Q: The target is a putative divalent-cation tolerance protein from Dinoroseobacter.

Target sequence: MTEALAPETPLHLSVTCPDVETAKLLGRRALSARLVACANVLPGVSSLYWWQGTLCEDAEVLLSFKTLERHRTALAALIAQGHPYELPAITWIPVAMSDDLVAWITAETEG

Starting minibinder: QSFPPPDILLTQLKVLYRVLEKEPEVPEEVLEALRQAIENGIDQASLQRLAEAFRKNEAAVLEAMDKGRFRKKVYDEVIERAQ

The two are predicted to dock like this:
Amino acid sequence: MTEALAPETPLHLSVTCPDVETAKLLGRRALSARLVACANVLPGVSSLYWWQGTLCEDAEVLLSFKTLERHRTALAALIAQGHPYELPAITWIPVAMSDDLVAWITAETEG
Amino acid sequence: QSFPPPDILLTQLKVLYRVLEKEPEVPEEVLEALRQAIENGIDQASLQRLAEAFRKNEAAVLEAMDKGRFRKKVYDEVIERAQ
Repeated sequence: MTEALAPETPLHLSVTCPDVETAKLLGRRALSARLVACANVLPGVSSLYWWQGTLCEDAEVLLSFKTLERHRTALAALIAQGHPYELPAITWIPVAMSDDLVAWITAETEG
Repeated sequence: QSFPPPDILLTQLKVLYRVLEKEPEVPEEVLEALRQAIENGIDQASLQRLAEAFRKNEAAVLEAMDKGRFRKKVYDEVIERAQ
């Protein structure tokens, strides 16, 4: 049985990017769209992955957000639309947050 | 006709340059046209030269983009914007 997440459920959503410039651009677009209250950009990621039968290794940048379930679909779509990869690895998980942090995120993403 | 915003496309072309420069089968004329489009902020003249280089070298460019996991839709978007 798959449990549906309530619209106000806090989420951690992330995606790897090829460089810091891309991560910051996508982060700024998500912020401007009021889909997130903040974006974190973490350089220095080593990504190992299979692609077309080859084991690959790249330096990447992790872009992450805290948001709410009601924004997830639009946020994922916005990130995918601007991402340079054919298949960007956009993932999300529900996460616990303090009430004050949820209130802030809610207020900043009310458009 | 659906285009990414200009700042998105510029950033995507910078990534594309790094993807294509790794591939020996991509002719220098493609890399030069791409470099010029990036340097000129993707103005119409630069896009037209890039689109011409893409068309002349389509198979090599698309294969290199695929090897680099690069979004194939950007090839078509360059062609369409150059019109």

A: Every structure and every outcome here, whether a gain, a loss or no change, is computed rather than measured.

Q: What does the binder substitution p.Arg69Lys do?

A: It is predicted to impair binding severely. The binder's loop residue Arg69 forms salt bridges with target Asp58 and Glu60, hydrogen-bonds to Tyr49, rests against Tyr49, Trp51 and Tyr85, and pairs backbones with Glu86. With lysine, no reliable complex emerges. Positive charge alone seems insufficient without arginine's flat, branched guanidinium group.

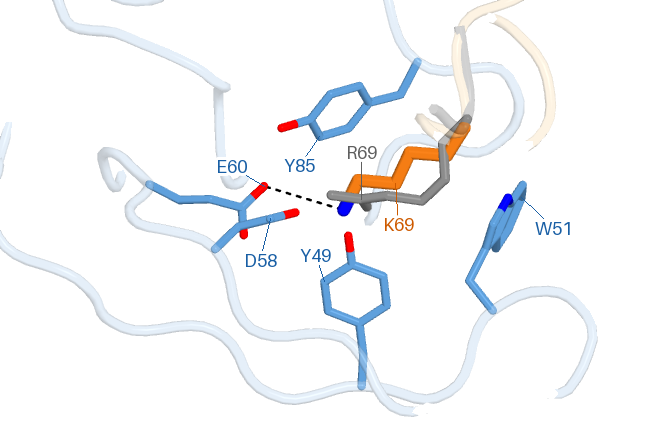
Position 69 in p.Arg69Lys, with the old side chain gray, the new one orange, and target residues including Tyr49, Asp58 and Glu60 blue. Here and below, any dashes link polar atoms that lie close in one sampled model; the text follows the consensus of the predictions, so the two can differ.

Q: And p.Phe70Ile, next along that loop?

A: Predicted binding is about unchanged. Isoleucine lies against target Pro84 as phenylalanine does, suggesting that an aromatic ring is optional. Nearby contacts shift both ways: binder Arg69 gains a hydrogen bond to target Tyr85, while binder Lys72 loses one to target Glu86.

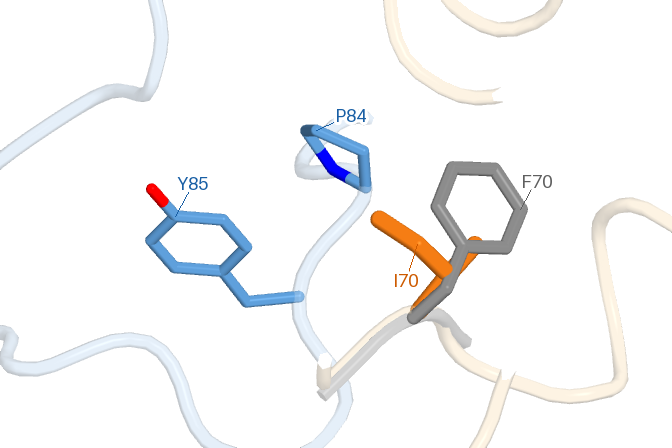
The p.Phe70Ile substitution beside target Pro84 and Tyr85.

Q: How does p.Asp66Glu + p.Arg69Tyr fare?

A: The calculation strongly disfavors it. Binder Asp66, in the third helix, normally bonds to target Gln52 and, through its backbone, Trp51, but this candidate has no dependable pose. Tyrosine cannot replace Arg69's salt bridges, a plausible cause, though the pair alone cannot establish that.

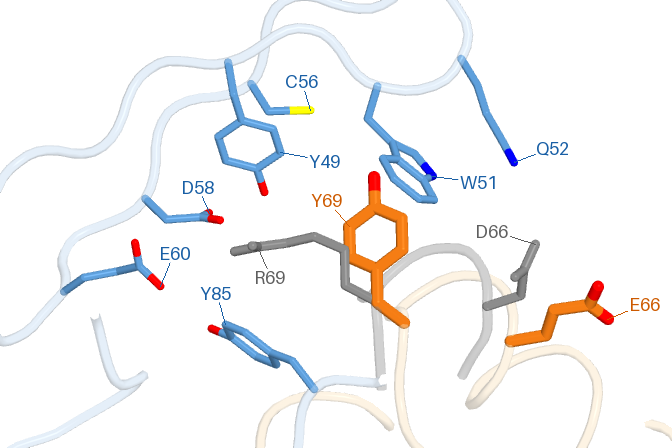
The p.Asp66Glu + p.Arg69Tyr pair with target Tyr49, Trp51, Gln52, Asp58 and Glu60.

Q: What about p.Arg69Lys + p.Phe70Asp?

A: This is a large predicted loss, with no trustworthy binding geometry. Aspartate puts a charge where phenylalanine covers target Pro84, but Lys69 is already very damaging alone, so the aspartate's share is unknown.

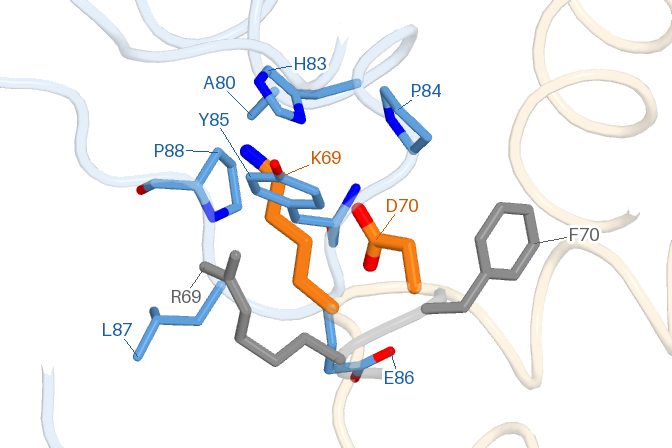
The p.Arg69Lys + p.Phe70Asp candidate laid onto the parent's pose, near target Pro84, Tyr85 and Glu86.

Q: What happens with p.Arg71Ile?

A: It is expected to reduce affinity. Binder Arg71 reaches from the loop to hydrogen-bond with the backbone of target Ala80, Gln81 and His83, where a helix ends. Isoleucine keeps the backbone pairing with target Pro84 and leans on that residue, but its side chain cannot donate hydrogen bonds, which probably explains the loss.

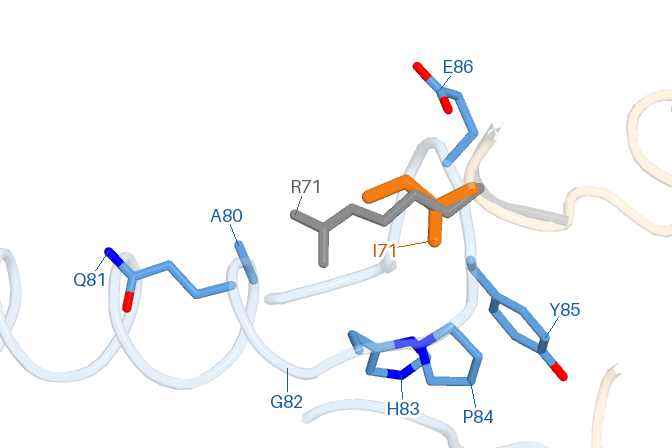
The p.Arg71Ile substitution with target Ala80, Gln81, His83 and Pro84.

Q: Does p.Asp66Asn change anything?

A: The calculation is essentially indifferent. Asparagine preserves the hydrogen bonds to target Trp51 and Gln52, so the negative charge appears dispensable.

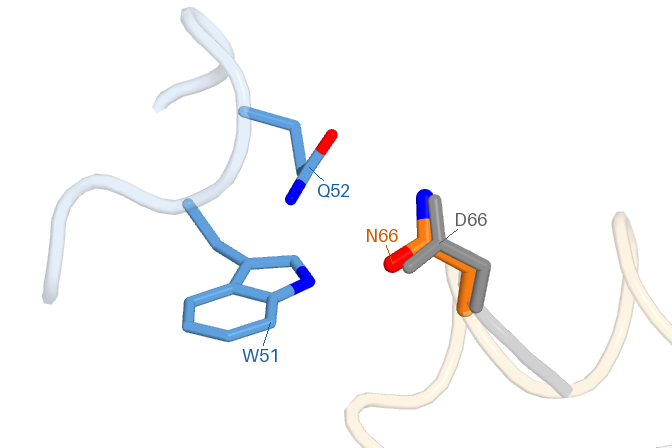
The p.Asp66Asn substitution near target Trp51 and Gln52.

Q: And p.Phe70Arg?

A: Binding is predicted to be badly impaired, and the binder can no longer be placed with confidence. A long, charged side chain is presumably a poor substitute for phenylalanine against the nonpolar ring of target Pro84.

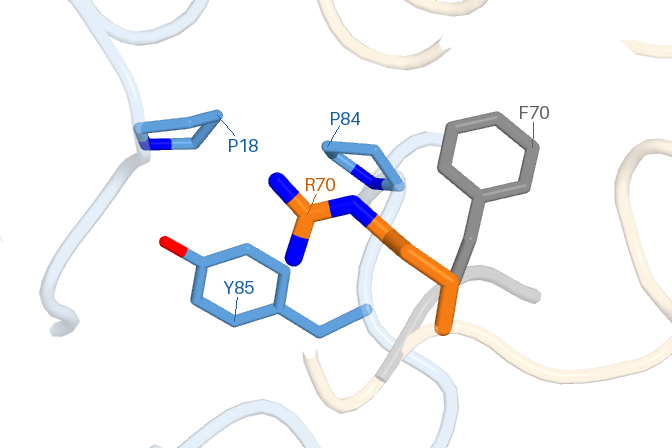
The p.Phe70Arg substitution with target Pro18, Pro84 and Tyr85.

Q: In the binder's first helix, what does p.Val15Trp do?

A: Expected affinity stays about level. Tryptophan touches target Pro18 and Pro84, just as valine does, while the salt bridge from binder Arg18 to target Asp19 disappears. There seems to be room for bulk, but no net reward.

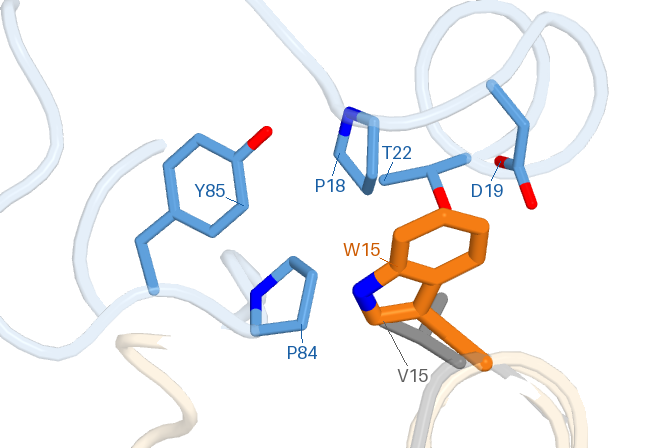
The p.Val15Trp substitution near target Pro18, Asp19 and Pro84.

Q: How about p.Phe70Val?

A: That is a predicted loss. Valine only grazes target Pro84, and binder Gln12 also loses contact with that proline, despite some new contacts elsewhere. Since isoleucine is tolerated, valine is probably too short.

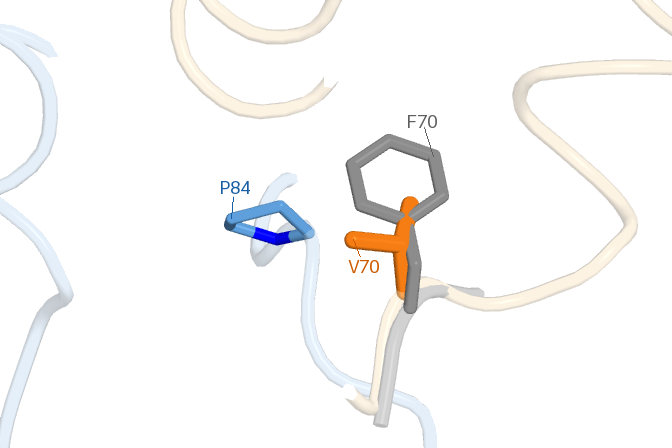
The p.Phe70Val substitution next to target Pro84.

Q: And p.Phe70Trp?

A: It is heavily disfavored by the calculation, which finds no convincing complex. No contacts are available to explain this, but the larger ring system may not fit where phenylalanine meets target Pro84. The results together suggest a narrow size window.

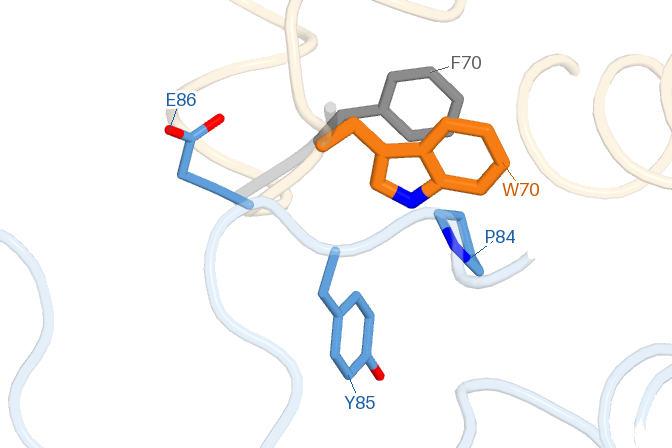
The p.Phe70Trp substitution with target Pro84, Tyr85 and Glu86.

Q: What does p.Asp66Glu do alone?

A: It is predicted to be roughly neutral. Glutamate retains the bonds to target Trp51 and Gln52 despite its extra length. That points to Tyr69 as the problem in the earlier pair. The parent sequence is still the starting design.

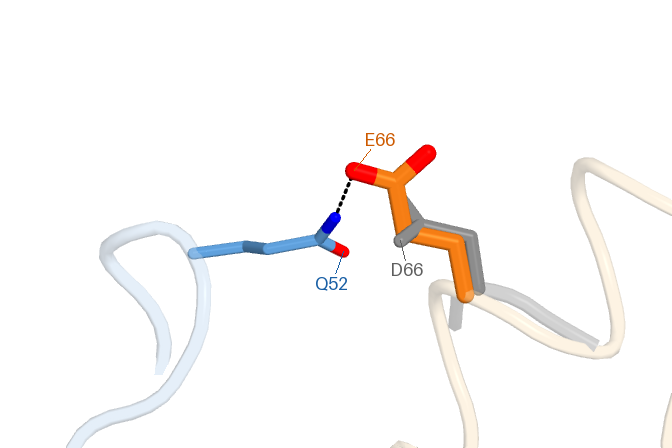
The p.Asp66Glu substitution beside target Gln52.

Q: How does p.Ile8Val + p.Arg71Lys compare?

A: It is predicted to improve binding and becomes the parent sequence. In the first helix, binder Val8 keeps isoleucine's contacts with target Leu25, Arg29 and Gly82. Lys71 keeps arginine's hydrogen bonds to the backbone of target Ala80, Gln81 and His83, though it no longer packs against Gln81. These contacts do not explain the gain, and neither substitution can take the credit alone.

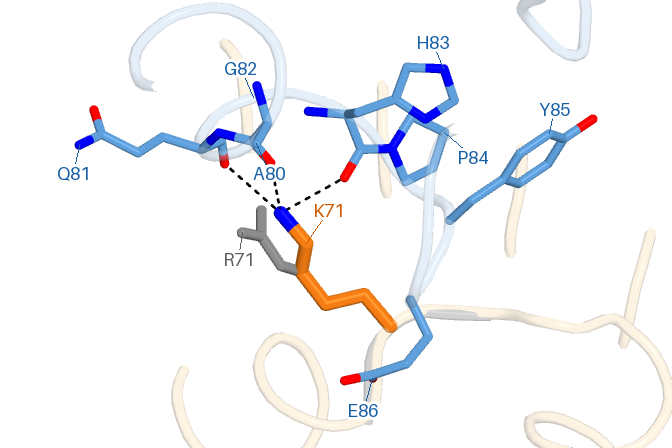
The p.Arg71Lys substitution with target Ala80, Gln81, His83 and Pro84.

Q: On that parent, what about p.Asp7Asn + p.Arg69Glu?

A: Affinity is expected to fall sharply, and no credible pose remains. Binder Asp7, in the first helix, only brushes target Leu25, whereas Arg69 bonds to target Tyr49 and Asp58. Glutamate would bring negative charge toward target Asp58 and Glu60, making it the likelier cause, although it is not isolated here.

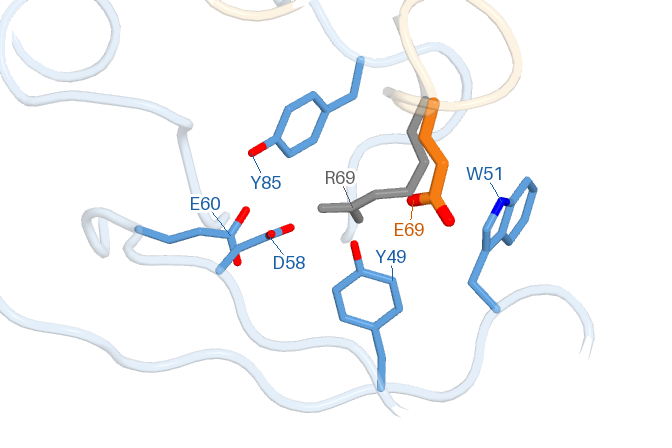
The p.Arg69Glu substitution, laid onto the parent's pose, near target Tyr49, Asp58 and Glu60.

Q: What is the effect of p.Thr11Asn?

A: The calculation favors it, and it joins the parent sequence. Binder Thr11, in the first helix, rests against target Glu21, Thr22 and Leu25. Asparagine stays on Leu25 and adds a hydrogen bond to Thr22. That bond from a neutral amide may outweigh the packing given up, including binder Val8's contact with Leu25.

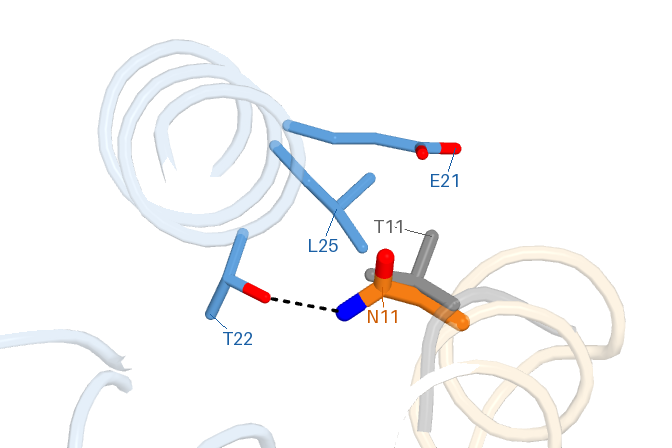
The p.Thr11Asn substitution with target Glu21, Thr22 and Leu25.

Q: And its neighbor, p.Gln12Met?

A: This is a predicted gain, also carried forward. Binder Gln12 hydrogen-bonds to the backbone of target Gly82 and touches Pro84. Methionine gives up the bond and packs against both, suggesting that this patch prefers a flexible nonpolar cover. Meanwhile, binder Phe3 picks up a contact with target Gln81, and binder Lys71 loses its bond to that residue.

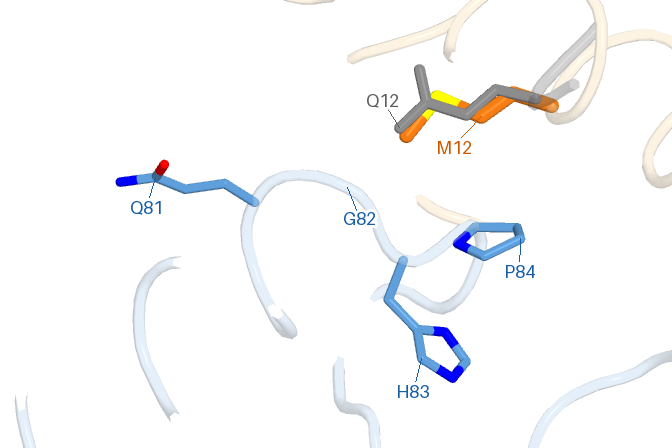
The p.Gln12Met substitution beside target Gly82 and Pro84.

Q: What does p.Arg69Phe do?

A: It is expected to reduce affinity greatly. Phenylalanine sits against target Tyr49 and Trp51 and keeps the backbone pairing with Glu86, but arginine's salt bridges to Asp58 and Glu60 are gone, as is its contact with Tyr85. Aromatic packing apparently cannot compensate.

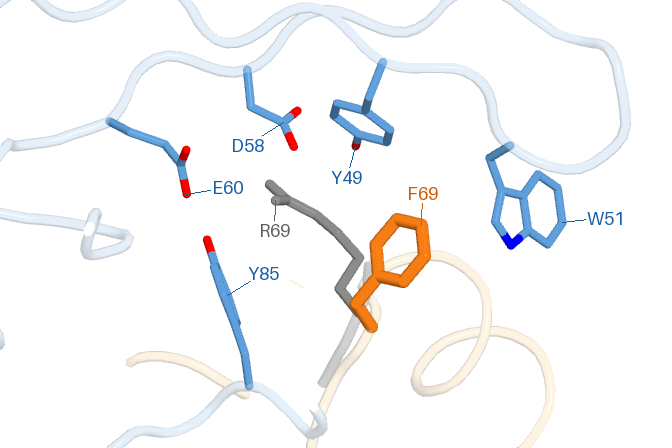
The p.Arg69Phe substitution with target Tyr49, Trp51, Asp58, Glu60 and Tyr85.

Q: How does p.Asn11Asp + p.Val15Tyr fare?

A: The pair is predicted to impair binding. Binder Asp11 keeps the hydrogen bond to target Thr22 but places negative charge near target Asp19 and Glu21. Binder Tyr15 keeps valine's contacts with target Pro18 and Pro84 and adds Tyr85. Because tryptophan is tolerated at 15, repulsion is the more plausible cause, though the effects are not separated.

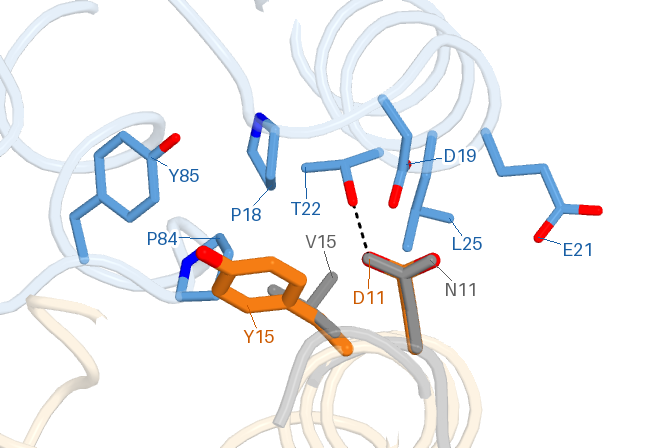
The p.Asn11Asp + p.Val15Tyr pair with target Pro18, Asp19, Glu21, Thr22, Pro84 and Tyr85.

Q: And p.Glu63Val?

A: Predicted binding hardly moves, so the parent sequence stays. In the binder's third helix, valine rests on target Trp51 as glutamate does, and the contact seems not to need a charge.

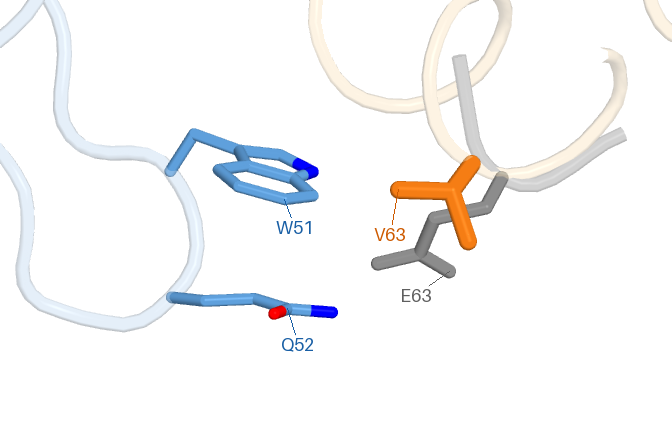
The p.Glu63Val substitution near target Trp51 and Gln52.

Q: Which design comes out best overall?

A: The one carrying p.Ile8Val + p.Thr11Asn + p.Gln12Met + p.Arg71Lys. It is predicted to bind far better than the starting design, with a confidently modelled interface.

Final sequence: QSFPPPDVLLNMLKVLYRVLEKEPEVPEEVLEALRQAIENGIDQASLQRLAEAFRKNEAAVLEAMDKGRFKKKVYDEVIERAQ

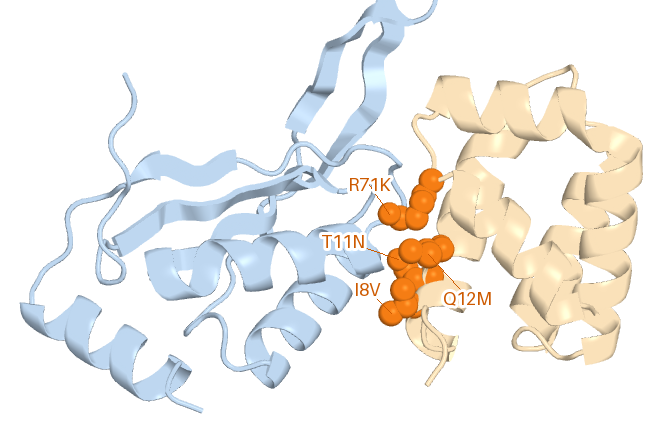
The final complex, with the target pale blue, the binder pale orange and the side chains that differ from the start as orange spheres.

Q: What does this target want from a binder?

A: Above all, the predictions favor the binder loop from 69 to 71, whose backbone pairs with target Pro84 and Glu86. They favor arginine at 69, facing target Asp58 and Glu60 beside Tyr49 and Tyr85; every candidate that replaces it fares far worse, even with lysine. Position 70 suits a medium-sized hydrophobic residue, phenylalanine or isoleucine, against target Pro84, while valine, tryptophan and arginine are disfavored. Position 71 suits a long, positively charged donor, lysine or arginine, that can reach the target backbone around Ala80 and His83, which isoleucine cannot do.

In the binder's first helix, the predictions favor asparagine at 11 to bond with target Thr22, and methionine at 12 to cover target Gly82 and Pro84. Valine at 8 is favored in combination with Lys71. Negative charge at 11, close to target Asp19 and Glu21, is probably best avoided. Binder positions 15, 63 and 66 accept the single substitutions tried, but none brings a predicted gain.